# Substitutions in a nanobody against a group-specific protein from Bacillota

Target, a group-specific protein from Bacillota: MKFYIGSGMKNSRLVQYYAGILKKNGWQQTYDWTVHVNQEVSARDICGYAEAEKQGIADSDAVILLLPAGRGSHVELGMALAWNKKIYLCTSNREDFSIENTVAFYELPQVVRLTGTADENLKRIMEG

Starting nanobody, numbered sequentially along its chain: EVQLVESGGGLVQAGGSLRLSCVASGINLGEFIMAWYRQPPGNERDWVATIGRRLTAYADSVKGRFTVSRDNAKNTLYLQMNSLEPEDTATYYCWDPNNNIWGQGTLVTVSS

Structure prediction before any mutation:
Amino acid sequence: MKFYIGSGMKNSRLVQYYAGILKKNGWQQTYDWTVHVNQEVSARDICGYAEAEKQGIADSDAVILLLPAGRGSHVELGMALAWNKKIYLCTSNREDFSIENTVAFYELPQVVRLTGTADENLKRIMEG
Amino acid sequence: EVQLVESGGGLVQAGGSLRLSCVASGINLGEFIMAWYRQPPGNERDWVATIGRRLTAYADSVKGRFTVSRDNAKNTLYLQMNSLEPEDTATYYCWDPNNNIWGQGTLVTVSS
């Protein structure tokens, strides 16, 4: 199973935790953007970084998005929806899916919303 | 350990063609996203092309002239460059974004 994980940059540790468990269980990460979080990126490099992220989603079987997430992760959700990927949208805070906080696209049937601990969410993801 | 080694650069007249190679070791490059960048003399690196499992993409400046491909049996990434222009003069690098590994580069000089 090939996967891509998106989130905000401040969630890099949580992304690495999810990715580590999935890889230990035989999953393959298509692109690990967290390896670049401490690197200076020039305006001329941005297109290549964006293209790697786009290709990582295209190559995946599953797209995993960890809340809280930034604007880029919502673009990734849109690509995953359009390409008919398996989508897991994960949070440890169930209020993220309350009527006050949800985003309409989170509520589409293609999106599997997971509100447990990281380990509970990972178990659900690996069960399929 | 992942290593990438570029070759195939050289001096070519405008309108000519070159094929660059990037031999990978330590990864199966057919399972990963790979990219070509170039650095013109005195300038920052520019993205050129990316190849994934399902898609390829090109910078506008090279679209229609350059083709990225790979031979998984040889664990080699290629960049076929046709209709070369003096503006294509640069050191060309292959990049493994997932491990953040760059090759050492191969110089292409396009004379008018």

All structures and binding changes described here are computed predictions, not laboratory measurements.

## Arginine 53 to lysine, arginine 54 to leucine, asparagine 98 to glutamine

Binding after these substitutions is predicted to be much weaker than for the parent sequence, here the starting nanobody. In the parent's CDR2 loop, Arg53 packs against target Lys2 and Asp59, and Arg54 forms a salt bridge with target Asp61. In CDR3, Asn98 hydrogen bonds to the backbone of target Asp32. Leucine cannot form a salt bridge, but the variant has no reliable binding pose, so the cause is uncertain.

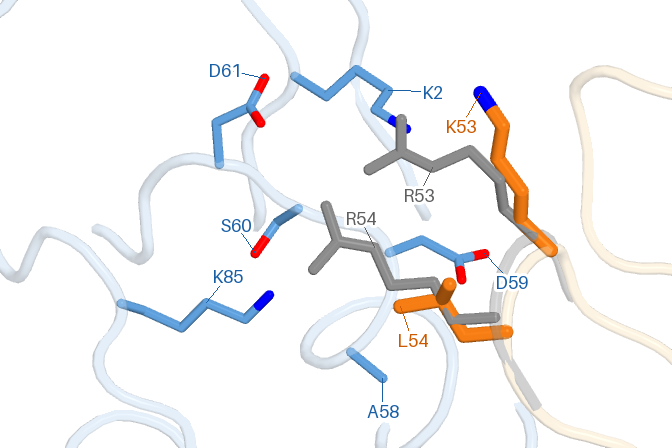
Arginine 54 to leucine and arginine 53 to lysine near target Lys2, Asp59 and Asp61, with old side chains gray, new ones orange and target residues blue. Each close-up shows one of several predicted models, with close polar atoms joined by dashes; the text counts only contacts that most of the models share.

## Isoleucine 33 to threonine, tryptophan 95 to valine, proline 97 to threonine, asparagine 98 to valine

This variant is a large predicted regression and cannot be placed confidently on the target. In the parent, Ile33 of CDR1 and Pro97 and Asn98 of CDR3 all pack against target Tyr31, while Trp95 lies against target His36 and Tyr49. Changing all four may disturb too much of the packing around these aromatic rings.

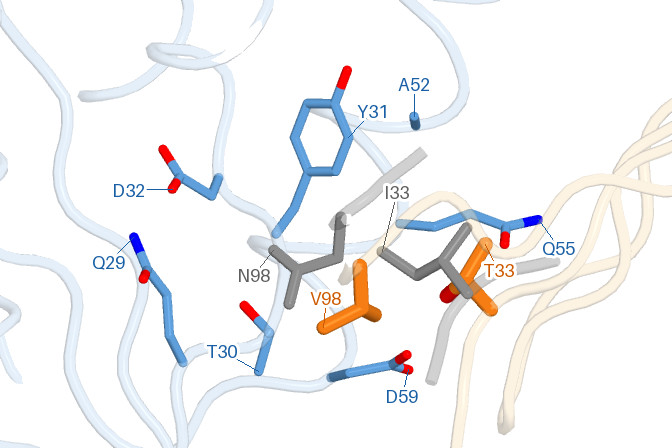
Isoleucine 33 to threonine and asparagine 98 to valine near target Tyr31, Asp32 and Gln55.

## Isoleucine 33 to valine, glycine 52 to isoleucine, threonine 56 to serine

The predicted outcome is a large loss of affinity, with no dependable pose. Valine shortens the side chain that meets target Tyr31 and Gln55. In CDR2, Gly52 and Thr56 only graze target Gln55, and a branched isoleucine may not fit where glycine sat.

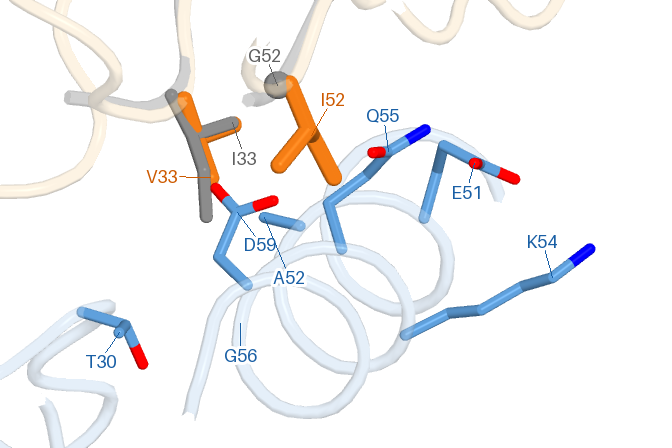
Isoleucine 33 to valine and glycine 52 to isoleucine, overlaid on the parent's pose near target Ala52, Gln55 and Asp59.

## Leucine 55 to glycine

This substitution is predicted to leave the nanobody a much poorer binder. Leu55 in CDR2 packs against target Ala58 and Trp83, and the variant finds no convincing pose. Glycine removes that hydrophobic contact and loosens the backbone, either of which may be costly in this version of the loop.

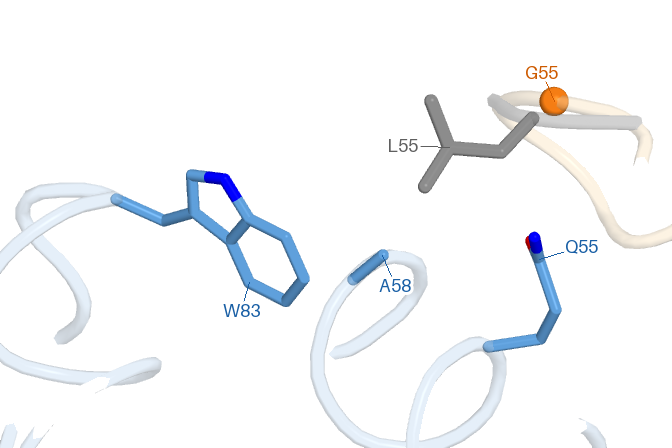
Leucine 55 to glycine beside target Gln55, Ala58 and Trp83.

## Phenylalanine 32 to lysine

The expected effect on affinity is beneficial, and this variant becomes the parent sequence. Phe32 in CDR1 only brushes target Gln28 and Gln29, and Lys32 makes no lasting contact with the target. Elsewhere, framework Tyr37 gains packing against target Gly48. The benefit is probably indirect, since the lysine's own contacts do not explain it.

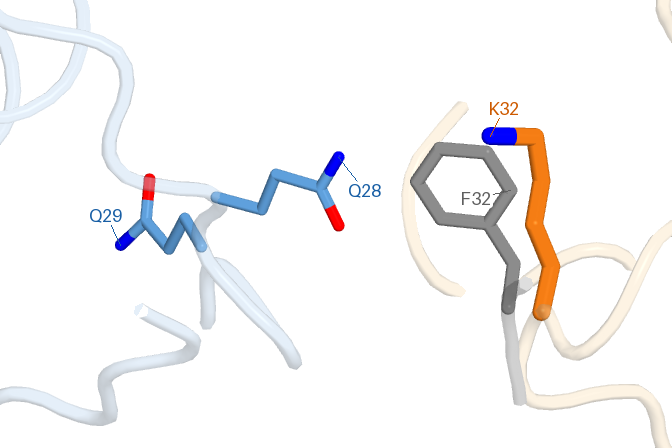
Phenylalanine 32 to lysine near target Gln28 and Gln29.

## Isoleucine 33 to leucine, arginine 53 to isoleucine, asparagine 98 to phenylalanine

Modelled binding is greatly weakened relative to the parent, and the pose is unresolved. The parent's Ile33 packs against target Ala52 and Gln55, its Arg53 hydrogen bonds with target Asp59, and its Asn98 bonds to the backbone of target Thr30 and Asp32. The variant removes a positive charge from beside target Lys2, but it also replaces two polar side chains with hydrophobic ones that may suit these surroundings poorly.

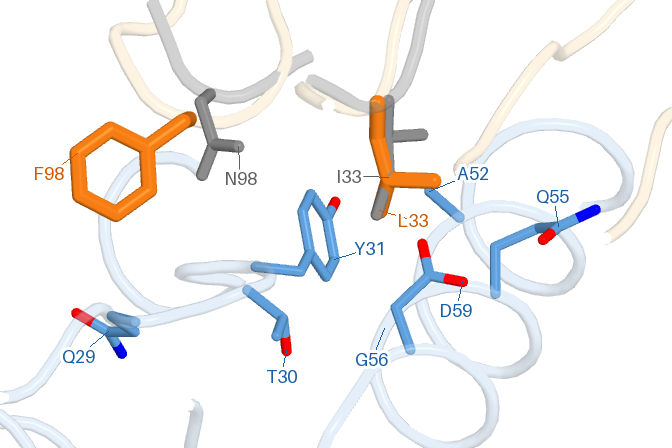
Isoleucine 33 to leucine and asparagine 98 to phenylalanine near target Thr30, Tyr31, Ala52 and Gln55.

## Glutamate 31 to tryptophan, isoleucine 33 to arginine, glycine 52 to threonine, leucine 55 to valine

Binding is predicted to be far weaker, with no trustworthy pose. Glu31 of CDR1 lightly touches target Lys2 and Asp59 in the parent, and Ile33 rests on the helix bearing target Ala52 and Gln55. Tryptophan, arginine and threonine all add bulk near this helix, while valine shortens the reach toward target Trp83. Crowding is plausible, but no single substitution can be blamed.

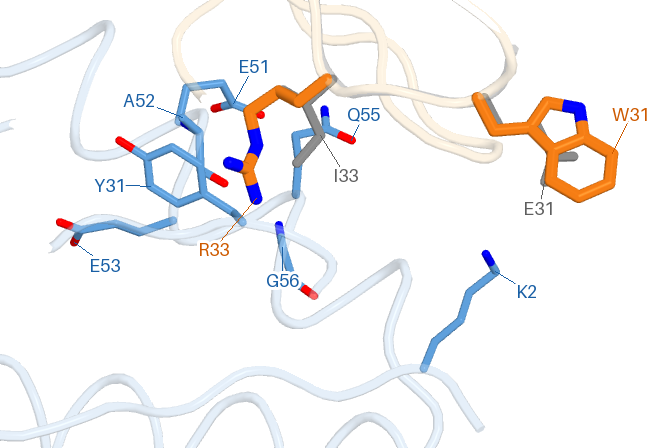
Isoleucine 33 to arginine and glutamate 31 to tryptophan, overlaid on the parent's pose near target Lys2, Tyr31 and Gln55.

## Glycine 52 to alanine, leucine 55 to proline, proline 97 to serine

The prediction is a steep regression from the parent, and the binding geometry is uncertain. The parent's Leu55 makes a backbone hydrogen bond to target Gln55, and its Pro97 makes one to target His36 while packing against target Tyr31 and Ala52. Proline lacks an amide hydrogen and restricts the backbone, so adding one to CDR2 and removing one from CDR3 could reshape both loops.

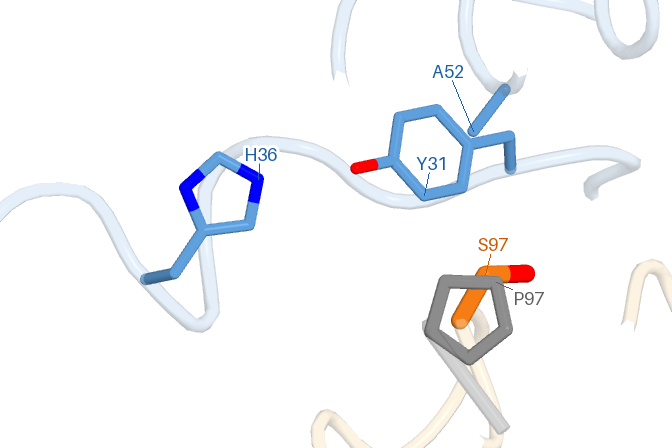
Proline 97 to serine beside target Tyr31, His36 and Ala52.

## Arginine 53 to glutamate, arginine 54 to threonine, leucine 55 to glycine, asparagine 98 to glycine

A gain of affinity is predicted, and all four substitutions enter the parent sequence. Arg53 held a positive charge close to target Lys2, whereas Glu53 forms a salt bridge with it. Arg54 paired with target Asp61 but also lay near the like charge of target Lys85. The shorter Thr54 instead hydrogen bonds to target Gln55 and Asp59. Both positions keep their backbone bonds to Asp59.

The two glycines give up contacts and only skim the target, and the nanobody's Thr50 and Ala57 lose packing on the target helix. Its Tyr37 and Trp95 gain packing against target Asp45 and Gly48, respectively. Better charge matching and the threonine's bonds may outweigh the losses, although neither is isolated. Gly55 was unfavorable alone, so its effect apparently depends on the surrounding sequence.

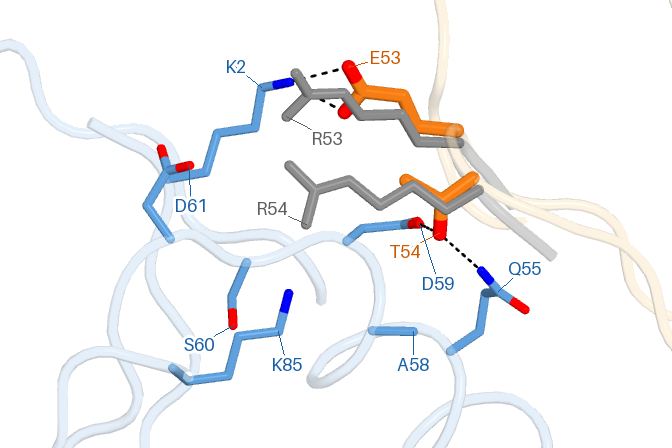
Arginine 53 to glutamate and arginine 54 to threonine near target Lys2, Gln55, Asp59 and Asp61.

## Glycine 52 to phenylalanine

Against the parent, this variant is predicted to be a far poorer binder, with no settled pose. Gly52 lies close to target Gln55 and Asp59, though it makes little contact. Every replacement tried here occurs in a strongly disfavored variant, and this one stands alone. The position probably lacks room for a side chain or needs glycine's backbone flexibility.

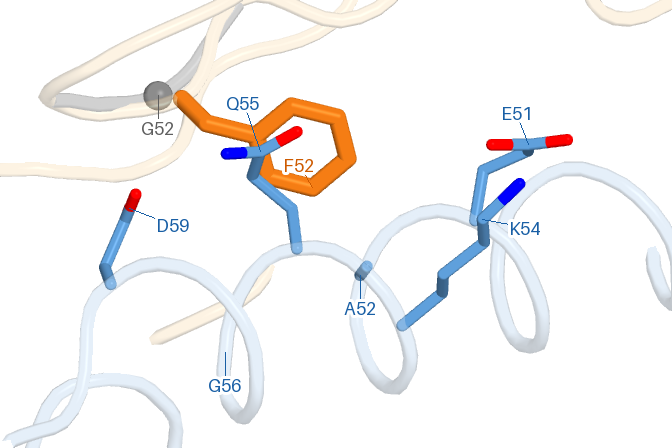
Glycine 52 to phenylalanine, overlaid on the parent's pose near target Gln55, Gly56 and Asp59.

## Glutamate 53 to glutamine, threonine 54 to glutamate, glycine 55 to histidine, glycine 98 to arginine

The expected effect on affinity is strongly detrimental, and no reliable complex emerges. Gln53 cannot keep the salt bridge to target Lys2, and Glu54 puts a negative charge where threonine bonded to target Asp59. Repulsion is a plausible contributor, as is the bulk added at both former glycines.

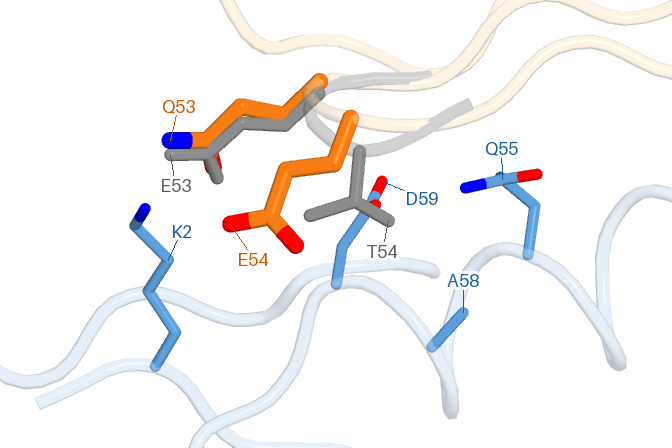
Glutamate 53 to glutamine and threonine 54 to glutamate, overlaid on the parent's pose near target Lys2, Gln55 and Asp59.

## Glutamate 31 to tyrosine, threonine 50 to lysine, glutamate 53 to aspartate, glycine 98 to methionine

Predicted binding is sharply weakened, leaving the pose in doubt. Asp53 keeps the charge that pairs with target Lys2 but has less reach. The other substitutions enlarge residues that make only light contact, including Thr50 of CDR2 beside target Glu51 and Gln55. The parent's contacts do not reveal which change matters.

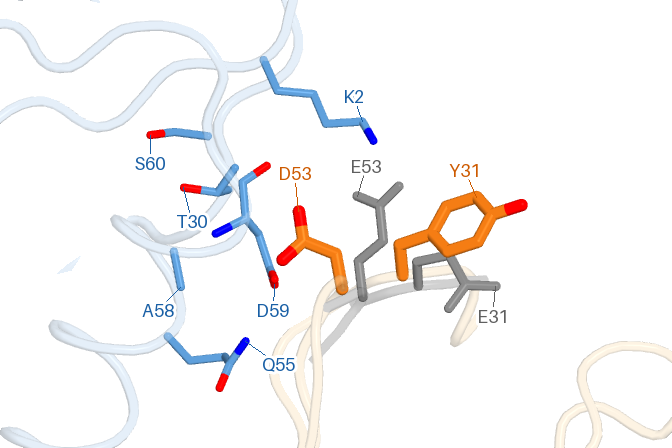
Glutamate 53 to aspartate and glutamate 31 to tyrosine, overlaid on the parent's pose near target Lys2, Thr30 and Asp59.

## Threonine 50 to leucine, glutamate 53 to alanine, tryptophan 95 to threonine

Binding after these substitutions is predicted to be stronger, and all three are carried forward. Where Thr50 made glancing contact, Leu50 packs against target Glu51, Ala52 and Gln55. Leucine suits such a patch because even polar side chains have nonpolar stems. Ala53 loses the salt bridge to target Lys2 but keeps its packing and backbone bond with target Asp59, and in this design the nanobody's Glu31 pairs with Lys2.

Thr95 gives up tryptophan's packing on target Gly48 and Tyr49. Elsewhere, the nanobody's Asp46, Ala57 and Asn100 gain packing on target Arg44, Glu51 and Val35, respectively, while its Ile33 and Tyr37 lose contacts. Leu50 is a plausible source of the gain, but this variant does not isolate it.

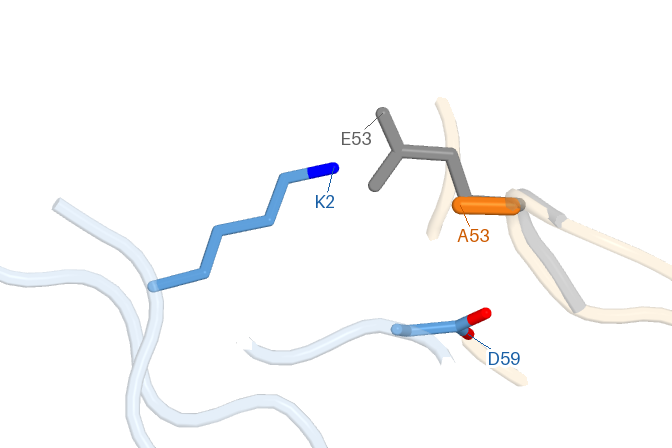
Glutamate 53 to alanine beside target Lys2 and Asp59.

## Threonine 56 to isoleucine, proline 97 to glycine, glycine 98 to proline

This variant is a major predicted regression. Ile56, like threonine, only grazes target Gln55. Pro98 takes over the packing on target Tyr31, but Gly97 loses the backbone hydrogen bond to target His36. The nanobody's Asn100 also loses packing on His36, and its Ala57 on target Glu51. Shifting the proline by one position may spoil the loop shape that engages the histidine.

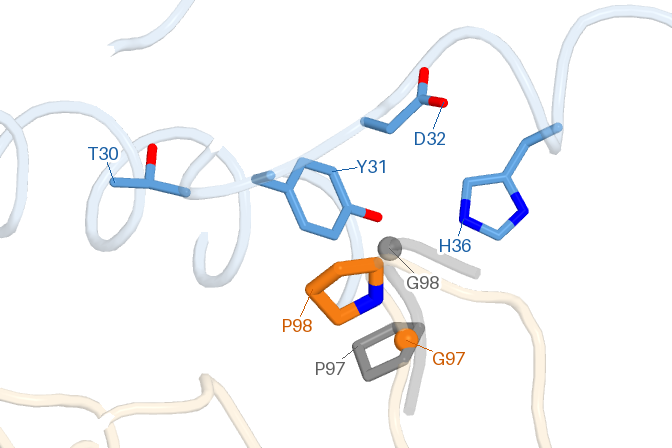
Proline 97 to glycine and glycine 98 to proline near target Tyr31, Asp32 and His36.

## Leucine 50 to valine, threonine 54 to alanine, proline 97 to phenylalanine

The predicted outcome is a large loss of affinity. Phe97 keeps proline's contacts and adds packing on target His36, Tyr49 and Ala52. However, Val50 no longer packs on target Gln55, Ala54 loses the side-chain hydrogen bonds to target Gln55 and Asp59, and the nanobody's Glu31 loses its salt bridge with target Lys2. Extra CDR3 packing apparently cannot offset these losses.

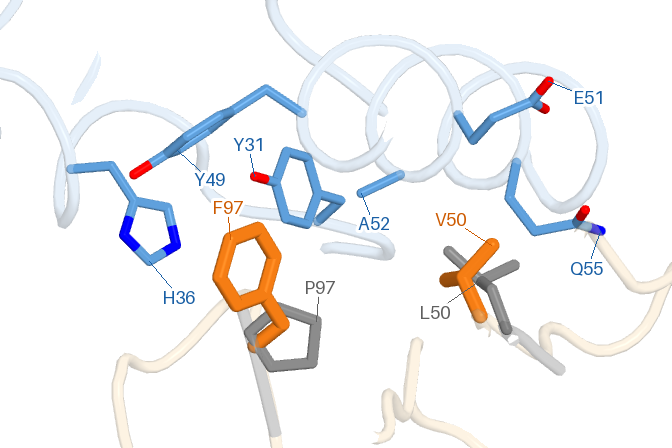
Proline 97 to phenylalanine and leucine 50 to valine near target Tyr31, His36, Tyr49 and Gln55.

## Threonine 54 to tyrosine

This substitution is predicted to make the nanobody a much poorer binder. Tyr54 keeps the backbone bond to target Asp59 and packs on target Ala58, but loses threonine's side-chain bonds to target Gln55 and Asp59. Alanine showed the same pattern, which suggests that the site favors a hydroxyl held close to the backbone.

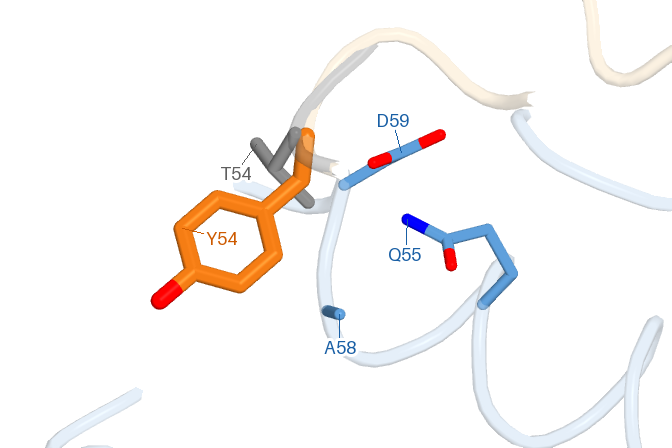
Threonine 54 to tyrosine beside target Gln55, Ala58 and Asp59.

## Leucine 50 to valine

The expected effect on affinity is detrimental. Leu50 packs against target Glu51, Ala52 and Gln55, whereas Val50 only brushes the first two. Valine is one carbon shorter and probably cannot fill the space against the helix.

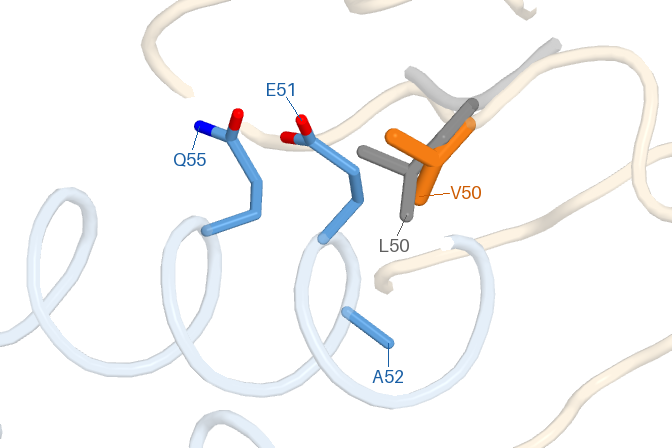
Leucine 50 to valine beside target Glu51, Ala52 and Gln55.

## Leucine 50 to methionine

Modelled binding is greatly weakened relative to the parent. Met50 packs against target Glu51 and Ala52 but, like valine, misses target Gln55. Length and hydrophobicity therefore seem insufficient without leucine's branched tip, although the contacts do not explain why methionine costs more than valine.

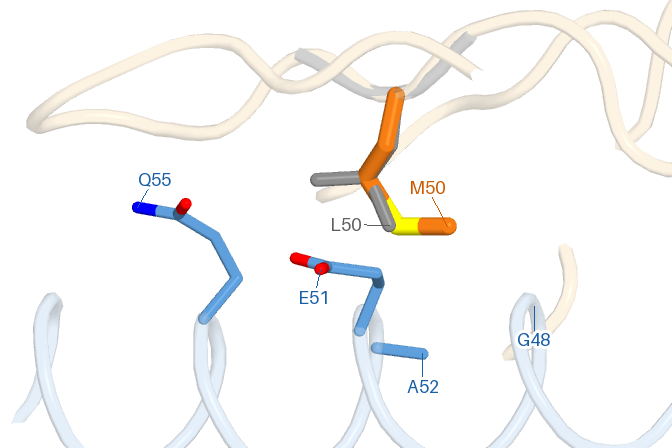
Leucine 50 to methionine near target Gly48, Glu51, Ala52 and Gln55.

## What this target wants from a binder

The best design carries Lys32, Leu50, Ala53, Thr54, Gly55, Thr95 and Gly98. It is predicted to bind far better than the starting nanobody, with a confidently modelled interface.

Its sequence is: EVQLVESGGGLVQAGGSLRLSCVASGINLGEKIMAWYRQPPGNERDWVALIGATGTAYADSVKGRFTVSRDNAKNTLYLQMNSLEPEDTATYYCTDPGNNIWGQGTLVTVSS

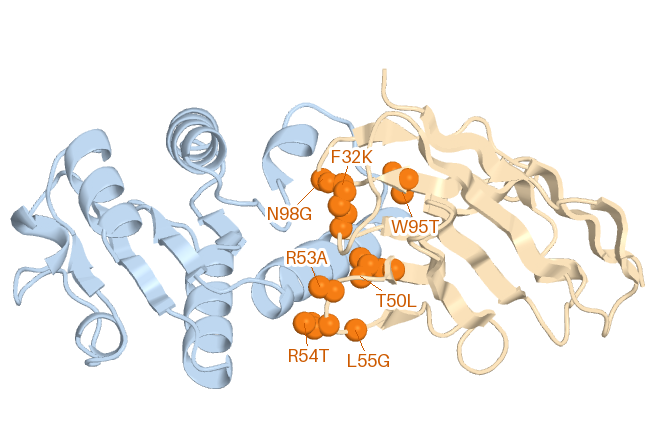
The final complex, with the target pale blue, the nanobody pale orange and side chains that differ from the start as orange spheres.

The predictions favor a close fit along the target helix running from Arg44 to Asp59. Single substitutions give the clearest support for leucine at nanobody position 50, covering target Glu51, Ala52 and Gln55, for threonine at 54, hydrogen bonding to target Gln55 and Asp59, and for glycine at 52. At position 32, lysine is preferred to phenylalanine without direct contact.

Other contacts are present in the best design but are not tested individually. The nanobody's Ile33, Trp47 and Ala57 add packing along the helix, and Ala53 bonds to target Asp59 through its backbone. Its acidic Glu31 and Asp46 pair with target Lys2 and Arg44, and its Glu44 hydrogen bonds to target Ser42. In CDR3, Pro97 engages target Tyr31 and His36, while Asn100 packs on target Val35 and His36 and hydrogen bonds to target Gln39.

The predictions disfavor bulk at position 52, loss of the short hydroxyl side chain at 54, and valine or methionine at 50. Less directly, they argue against a positive charge beside target Lys2 and against replacing Ile33 or Pro97, all judged only alongside other substitutions.